Biochemist: A glutamate stands out at this site, a negative charge beside a patch rich in valine and isoleucine. The target is a DNA-binding response regulator from Bacillota, possibly just one domain.

Its sequence is MKTENGRKIKVLVVDDHPVVVQGITSLLVGEQQISVVGIGVNGAECLNLTKNTNPDVILLDINLPDGCGIDLMEKLKEIKPRVKIILMTGQDPRPYVNISMKKMADHFLVKDCHNYEIISALFSVLGKKPPLHMEINNSNNMLTVREKEIMDMVALGLQNKEIARQLRITTRTVDYHVSNILTKLGVRTRLEAVLKWIKTVSA

The starting nanobody, numbered sequentially along its chain, is EVQLQASGGGLVQAGGSLRLSCAASRSLSDFISMGWYRQAPGKQRELVASILFNGQTFYPDSVKGRFAISRDNAENTVYLQMNSLKPEDTAVYYCNTRDYDLKSFWGQGTQVTVSS

Backbone model:
Amino acid sequence: MKTENGRKIKVLVVDDHPVVVQGITSLLVGEQQISVVGIGVNGAECLNLTKNTNPDVILLDINLPDGCGIDLMEKLKEIKPRVKIILMTGQDPRPYVNISMKKMADHFLVKDCHNYEIISALFSVLGKKPPLHMEINNSNNMLTVREKEIMDMVALGLQNKEIARQLRITTRTVDYHVSNILTKLGVRTRLEAVLKWIKTVSA
Amino acid sequence: EVQLQASGGGLVQAGGSLRLSCAASRSLSDFISMGWYRQAPGKQRELVASILFNGQTFYPDSVKGRFAISRDNAENTVYLQMNSLKPEDTAVYYCNTRDYDLKSFWGQGTQVTVSS
């Protein structure tokens, strides 16, 4: 008898927005290495399904009808200490970053991100390579001193114009540095860069 | 409005088999997911099998290899084949569906009793 889910990544999807759930579920069922083990629409279902389905990764909306998804993370880790949690937001994640880091979120996604970002995040939080068809040149190159300085200000929420003013350089020069930072971090968006940077430099 | 009619429960000896049926009042193509749950006395309701719109199935370890979920789109019916039944499988079994608006629908329970 073959083991139907023995080597697949078990993913629980928790979101109360039908279009998001439809899109994510359709994307995930197309991946041979992924099994969608459940769909929940609130925090209560998230907790129950985590216990019942023993997922490897939870895609968890921050805004749920019965509360904030960030507040669930401690309970989820009590149920399954090794579970990986990817928080999803339709908004700017910067207000949530410090809280989610203390609650040990493994990754953040914006709901309107590219499909490859979702798949890449799922494999990344488990320390696995994404499938070959989703392979991206994900180089974690060493940032220069200036790039680290700029990235710290980006993570604080400063806009490029403000960064340029503080560093006494042009906004176009800051734009160039941010573009290089995105390439070196192997990410495609400023948001992804902030999330990756905060995990790298925070204790 | 979705109505789910579950049937097929009963008394069976350990090692036996039962097949549960859940007839839906609408096309199964209206649902993103369908499944079977069970609740034993004094315990929480737990998932025992699910099937997604594309036919992908999931089973928790407690029933994997013994239970099989399937569907018949022509009859708008979801099935649970339960083999190698154990006394710990004794519970009220409920079918559940979730539509693409994420509304959840539950059938009335059907009792399964497995005698030792």
């Amino acid at each position: 008898m073959k083991t139907e889910n023995g080597r697949k990544i078990k993913v629980l999807v928790v979101d109360d927005h039908p279009v998001v759930v439809q899109g994510i579920t359709s994307l995930l069922v197309g991946e041979q290495q992924i099994s969608v083990v459940g769909i929940g629409v609130n925090g209560a279902e998230c907790l129950n399904l985590t216990k019942n389905t023993n997922p490897d990764v939870i895609l968890l909306d921050i805004n749920l009808p019965d509360g904030c998804g960030i507040d669930l993370m401690e309970k989820l880790k009590e149920i399954k200490p090794r579970v990986k949690i990817i928080l999803m937001t339709g908004q700017d994640p910067r207000p949530y970053v410090n809280i989610s880091m203390k609650k040990m979120a493994d990754h953040f996604l914006v709901k309107d991100c590219h499909n490859y970002e979702i798949i890449s995040a799922l494999f990344s939080v488990l320390g696995k390579k994404p499938p070959l068809h989703m392979e991206i040149n994900n180089s974690n190159n060493m940032l220069t001193v200036r790039e680290k300085e700029i990235m710290d200000m980006v993570a604080l929420g400063l806009q490029n114009k403000e960064i340029a003013r503080q560093l006494r350089i042009t906004t176009r020069t800051v734009d160039y540095h941010v573009s290089n930072i995105l390439t070196k971090l192997g990410v495609r968006t400023r948001l992804e860069a902030v999330l990756k940077w905060i995990k790298t430099v925070s204790a | 409005e979705v109505q789910l009619q579950a049937s097929g429960g009963g008394l069976v000896q350990a090692g036996g088999s039962l097949r549960l049926s859940c007839a839906a009042s609408r096309s199964l193509s209206d649902f993103i997911s369908m499944g079977w749950y069970r609740q034993a006395p004094g315990k929480q309701r737990e998932l025992v099998a699910s099937i997604l719109f594309n036919g992908q199935t999931f089973y928790p370890d407690s029933v994997k290899g013994r239970f099989a979920i399937s569907r018949d789109n022509a009859e708008n019916t979801v099935y649970l084949q339960m083999n190698s039944l154990k006394p710990e499988d004794t519970a009220v079994y409920y079918c559940n569906t979730r539509d693409y608006d994420l509304k959840s629908f539950w059938g009335q329970g059907t009792q399964v009793t497995v005698s030792s």

Structural biologist: That glutamate is the target's E45, which forms a salt bridge with the binder's R98. All structures here are computed, so every binding effect is a prediction, not a measurement.

Biochemist: Taking the current best design as the parent each time, is D101E harmful or helpful?

Structural biologist: Helpful, the prediction suggests. This CDR3 residue only grazes the target's P18, before and after. Glutamate keeps the charge and adds reach, but the contacts don't explain the gain. E101 is carried forward.

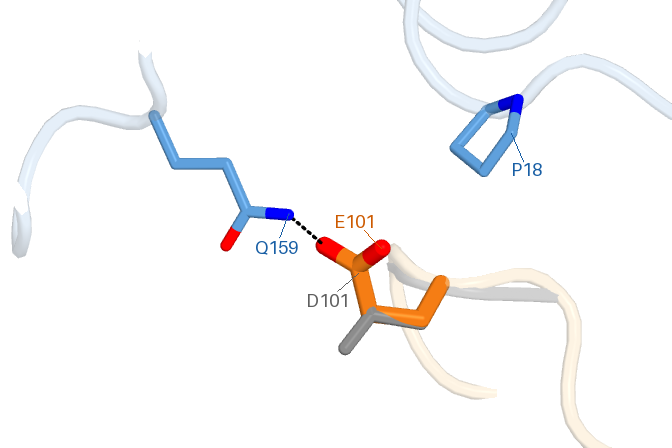
D101E near the target's P18 and Q159, the old binder laid onto the new pose, with the old side chain gray, the new orange and target residues blue. In every panel, a dashed line is a polar contact in that particular model; some don't hold up in repeat predictions, and the text doesn't count them.

Biochemist: If we make I32P and Y100P, do we lose affinity?

Structural biologist: Yes, predicted affinity falls sharply, and no reliable pose emerges. I32 in CDR1 normally rests against the target's Q22, T25 and I39, while Y100 in CDR3 packs against Q22 and makes a backbone hydrogen bond to it. Proline restricts the backbone and lacks an amide hydrogen, so either change could be responsible.

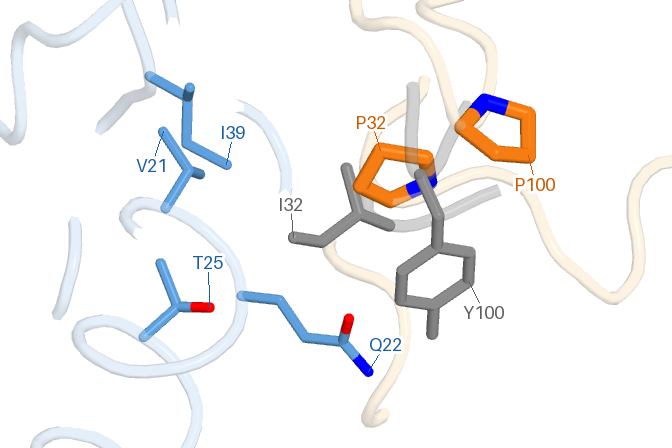
I32P and Y100P, with the target's V21, Q22, T25 and I39.

Biochemist: Describe how the L52V variant binds compared with the parent.

Structural biologist: Far more weakly in the model, with no convincing placement. L52 in CDR2 lies against V36 on a target strand. Valine is also hydrophobic, but it is shorter and branches near the backbone, so it may not reach.

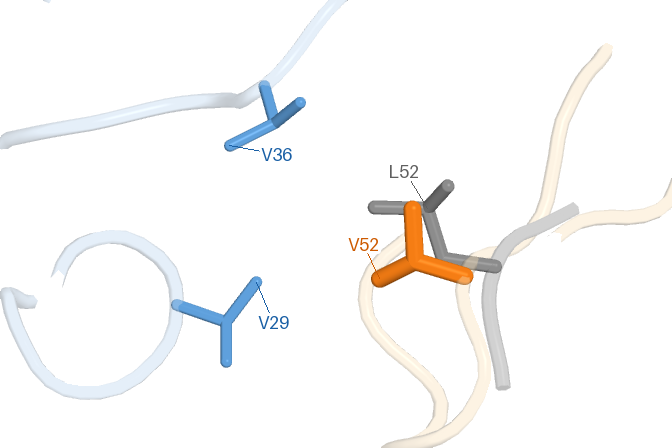
L52V, with the target's V29 and V36.

Biochemist: Is the variant with F53N and R98E going to bind worse?

Structural biologist: Yes, it is predicted to be much worse, without a dependable pose. F53 in CDR2 only brushes the target's T25, S26 and V29. R98 in CDR3 pairs with E45, where a glutamate would face a like charge. Repulsion is plausible, but the two changes can't be separated here.

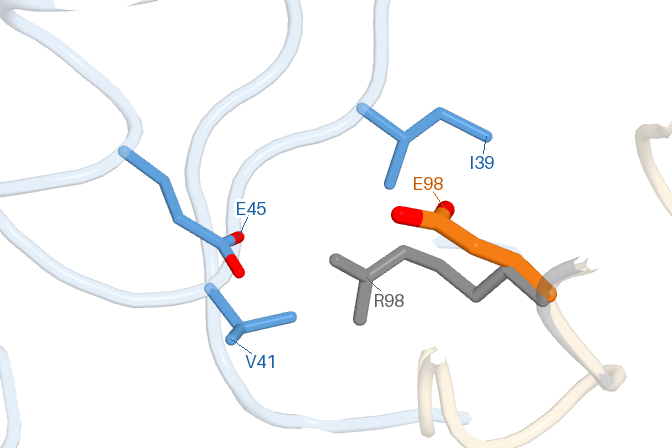
R98E with the target's I39, V41 and E45, the variant laid onto the earlier design's pose.

Biochemist: With D99T and Y100F, does the nanobody still hold on as well?

Structural biologist: Yes, and it is expected to hold even better. Position 99 in CDR3 has no persistent target contact as either residue. F100 keeps tyrosine's packing and backbone hydrogen bond with Q22, so the hydroxyl seems dispensable. The contacts don't reveal which change helps, and both join the parent.

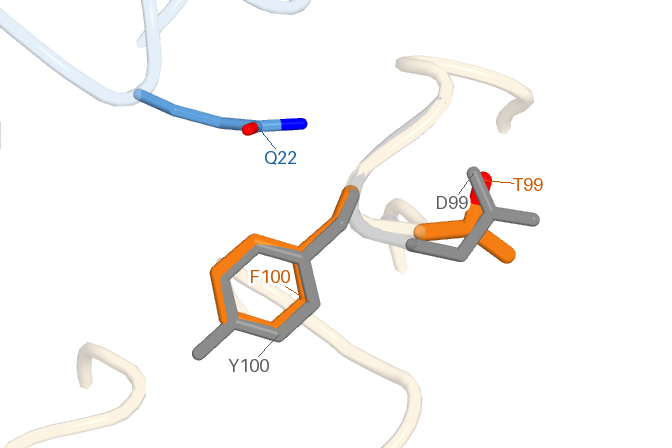
Y100F and D99T, with the target's Q22.

Biochemist: I'm deciding whether to order the variant with F58L and L102V. Does it bind better or worse than the parent?

Structural biologist: Much worse by prediction, and its position on the target becomes uncertain. F58 in CDR2 covers the target's V37 and T53, and L102 in CDR3 nestles among D16, P18, V21 and V41. Both side chains shrink, so either could lose packing.

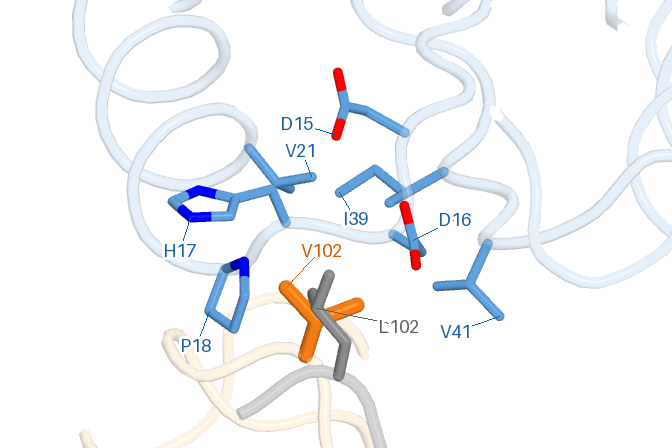
L102V, with the target's D15, D16, H17, P18, V21, I39 and V41.

Biochemist: Is N54Y harmful or helpful?

Structural biologist: Very harmful, according to the model, which finds no trustworthy pose. N54 in CDR2 sits against V29 on a target helix. A large aromatic ring may not fit there, or the loop may need asparagine's tolerance for unusual backbone angles.

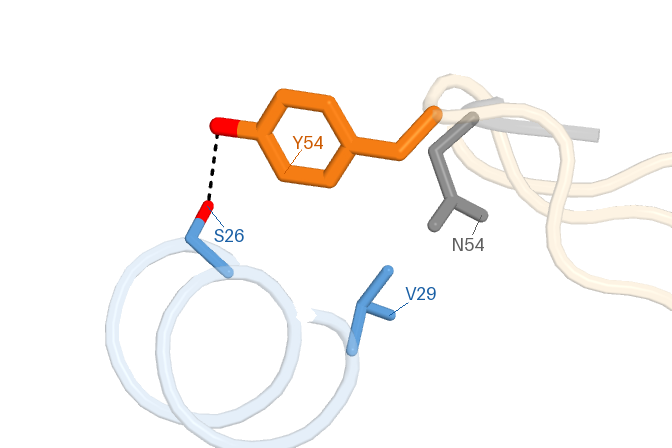
N54Y, with the target's S26 and V29.

Biochemist: Would F53L cost us affinity?

Structural biologist: Yes, computed affinity drops steeply, and the pose is in doubt. The binder's F53 only skims T25, S26 and V29, so its contacts hardly explain this. The ring may help shape CDR2. This also means F53N could have contributed to the loss seen with R98E.

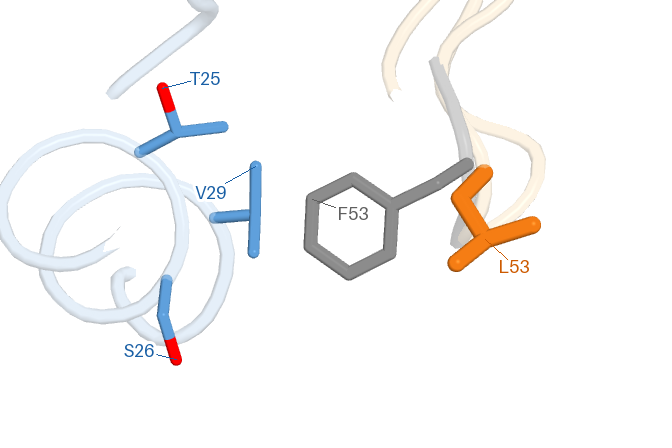
F53L, with the target's T25, S26 and V29.

Biochemist: How does the F100L variant compare with the parent?

Structural biologist: It is predicted to bind more weakly. Leucine keeps the backbone hydrogen bond to the target's Q22 but loses the packing against it. The binder's F53 now settles onto T25, apparently without compensating. A flat ring probably covers the glutamine better, and F100 stays.

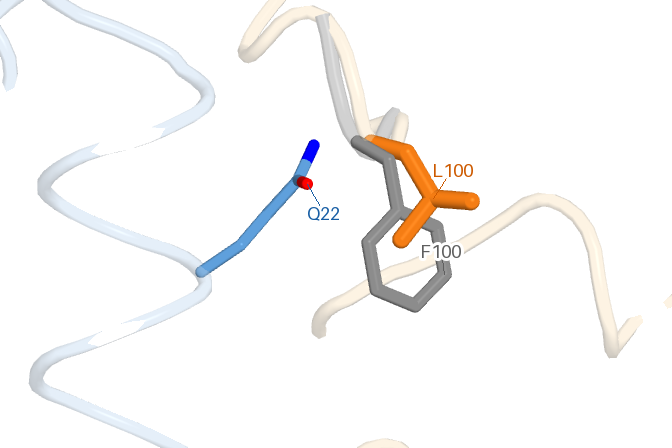
F100L, with the target's Q22.

Biochemist: Will the R98S variant bind worse?

Structural biologist: Yes, far worse in the prediction, with no credible complex. The binder's arginine lays its long stem against V41 and offers its positive tip to E45. Serine is too short and uncharged to do either, so this position seems important even without introducing repulsion.

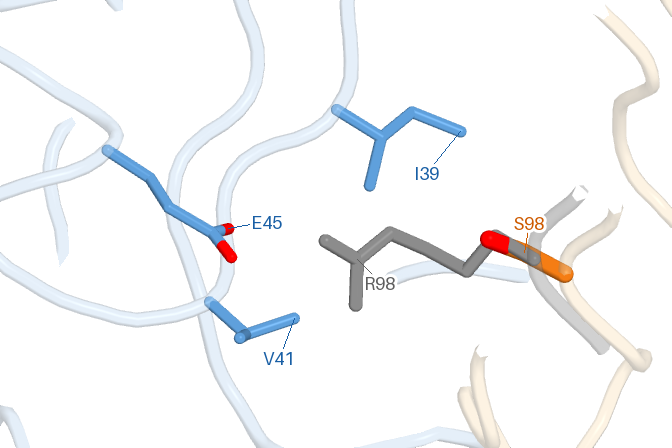
R98S, with the target's I39, V41 and E45.

Biochemist: Does a variant carrying L52H and L102V hold onto the target as well as before?

Structural biologist: No, its modelled hold is far weaker, and no pose is well supported. A polar histidine replaces the leucine facing the target's V36, and valine shortens the side chain among D16, P18, V21 and V41. L102V has now appeared in two large losses, but never alone, so its share is unknown.

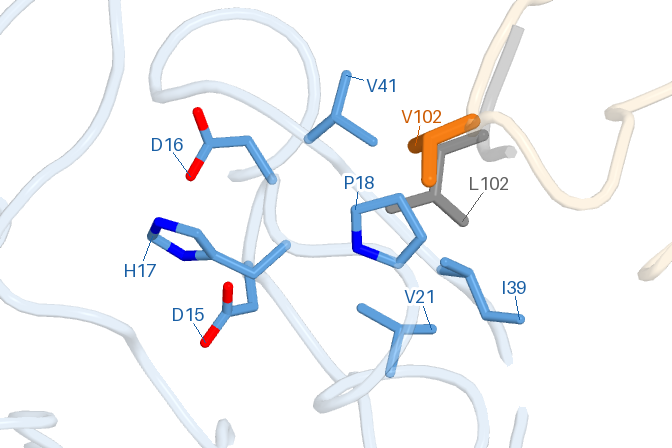
L102V with the target's D15, D16, H17, P18, V21, I39 and V41, the variant laid onto the earlier design's pose.

Biochemist: Suppose I order F100V with E101V. Is binding better or worse?

Structural biologist: Worse; predicted binding drops. V100 retains the backbone hydrogen bond to the target's Q22 but no longer packs there, while V101 grazes P18 as glutamate does. The lost packing echoes F100L, though removing the charge at 101 may also matter.

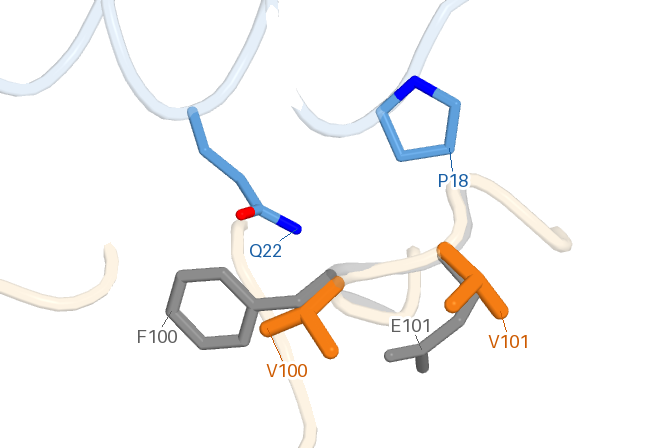
F100V and E101V, with the target's P18 and Q22.

Biochemist: Is I32M harmful or helpful?

Structural biologist: Harmful, going by the prediction. The parent's isoleucine touches the target's T25 and I39. Methionine keeps I39 but trades T25 for V21 and Q22. A compact, branched side chain may fill this spot between helix and loop better than a long, flexible one.

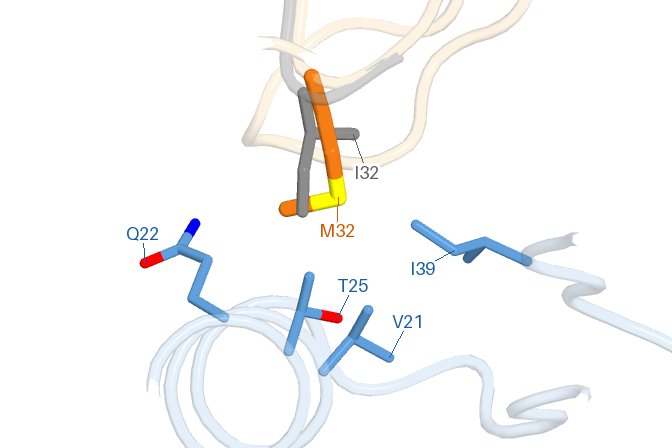
I32M, with the target's V21, Q22, T25 and I39.

Biochemist: If we make L52F, do we lose affinity?

Structural biologist: Yes, affinity is expected to fall. Phenylalanine keeps the contact with the target's V36 and also reaches I39, yet the extra bulk may sit awkwardly. With valine also faring poorly, position 52 seems to need leucine's particular shape.

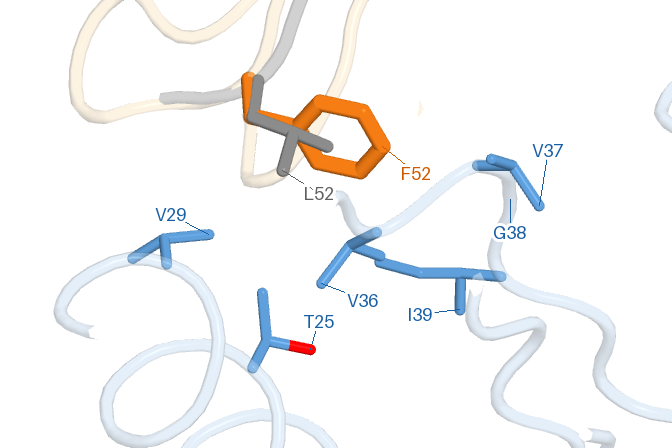
L52F, with the target's T25, V29, V36, V37, G38 and I39.

Biochemist: Describe the S33I variant's binding relative to the parent.

Structural biologist: It binds more tightly in the model. S33 in CDR1 has no lasting target contact, and isoleucine only just reaches the target's G38. But the binder's L52 now packs against T25, and F53 against T25 and V29. The benefit may be indirect, with isoleucine bracing CDR2 against the helix. I33 is carried forward.

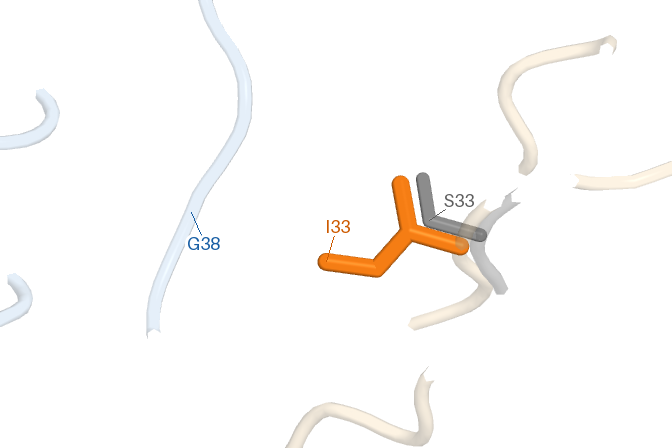
S33I, with the target's G38.

Biochemist: Is the F58T variant going to bind worse?

Structural biologist: No, about equally, by prediction. Threonine still contacts the target's V37 and T53, so a ring seems unnecessary. That casts more suspicion on L102V in its pairing with F58L, although leucine at 58 is untested alone. The parent keeps F58.

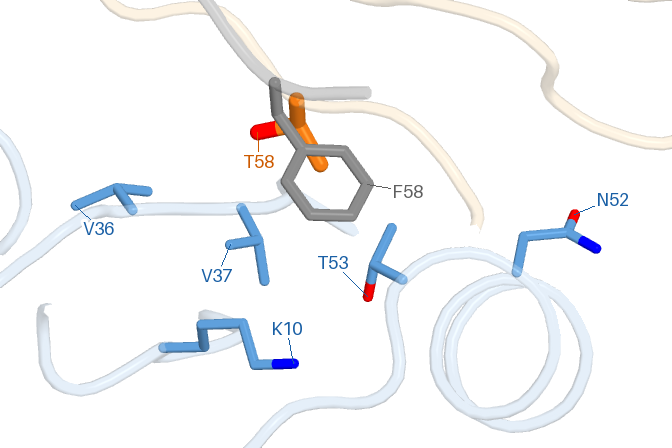
F58T, with the target's K10, V36, V37, N52 and T53.

Biochemist: Which design comes out best overall?

Structural biologist: The one combining S33I, D99T, Y100F and D101E. It is predicted to bind far better than the start, with a confidently modelled interface.

Its sequence is EVQLQASGGGLVQAGGSLRLSCAASRSLSDFIIMGWYRQAPGKQRELVASILFNGQTFYPDSVKGRFAISRDNAENTVYLQMNSLKPEDTAVYYCNTRTFELKSFWGQGTQVTVSS

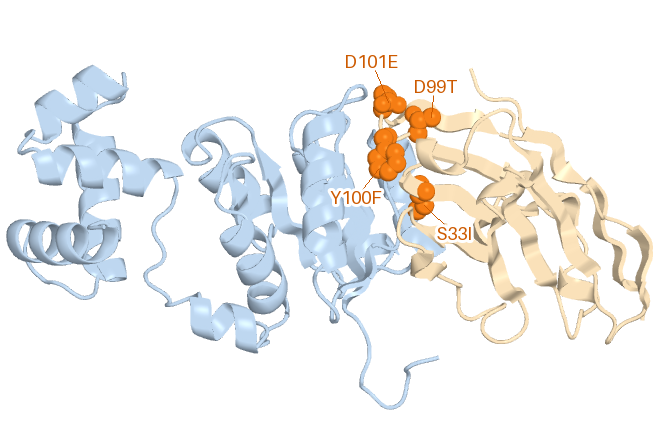
The whole final complex, with the target pale blue, the binder pale orange and side chains that differ from the start as orange spheres.

Biochemist: What does this target want from a binder?

Structural biologist: The predictions favor closely fitted hydrophobic side chains plus one charge pair. In CDR3, that means arginine at 98 for the target's V41 and E45, an aromatic ring at 100 against Q22, and probably leucine at 102 among D16, P18, V21 and V41. Glutamate beats aspartate at 101, for unclear reasons.

In CDR1, they favor isoleucine at 32, against T25 and I39, and at 33, apparently as support. In CDR2, they favor leucine at 52 against T25 and V36, with phenylalanine at 53 and asparagine at 54 along the helix bearing V29. The binder's Q56 hydrogen-bonds to S35 and the backbone of V36, and framework L47 touches N52, but neither is varied. Position 58 accepts phenylalanine or threonine.

The predictions argue against removing the arginine, resizing 52, enlarging 54, replacing the rings at 53 or 100 with aliphatic side chains, methionine at 32, and prolines at 32 and 100 together. Extra contacts alone don't guarantee better predicted binding, and a residue that scarcely meets the target can still matter greatly.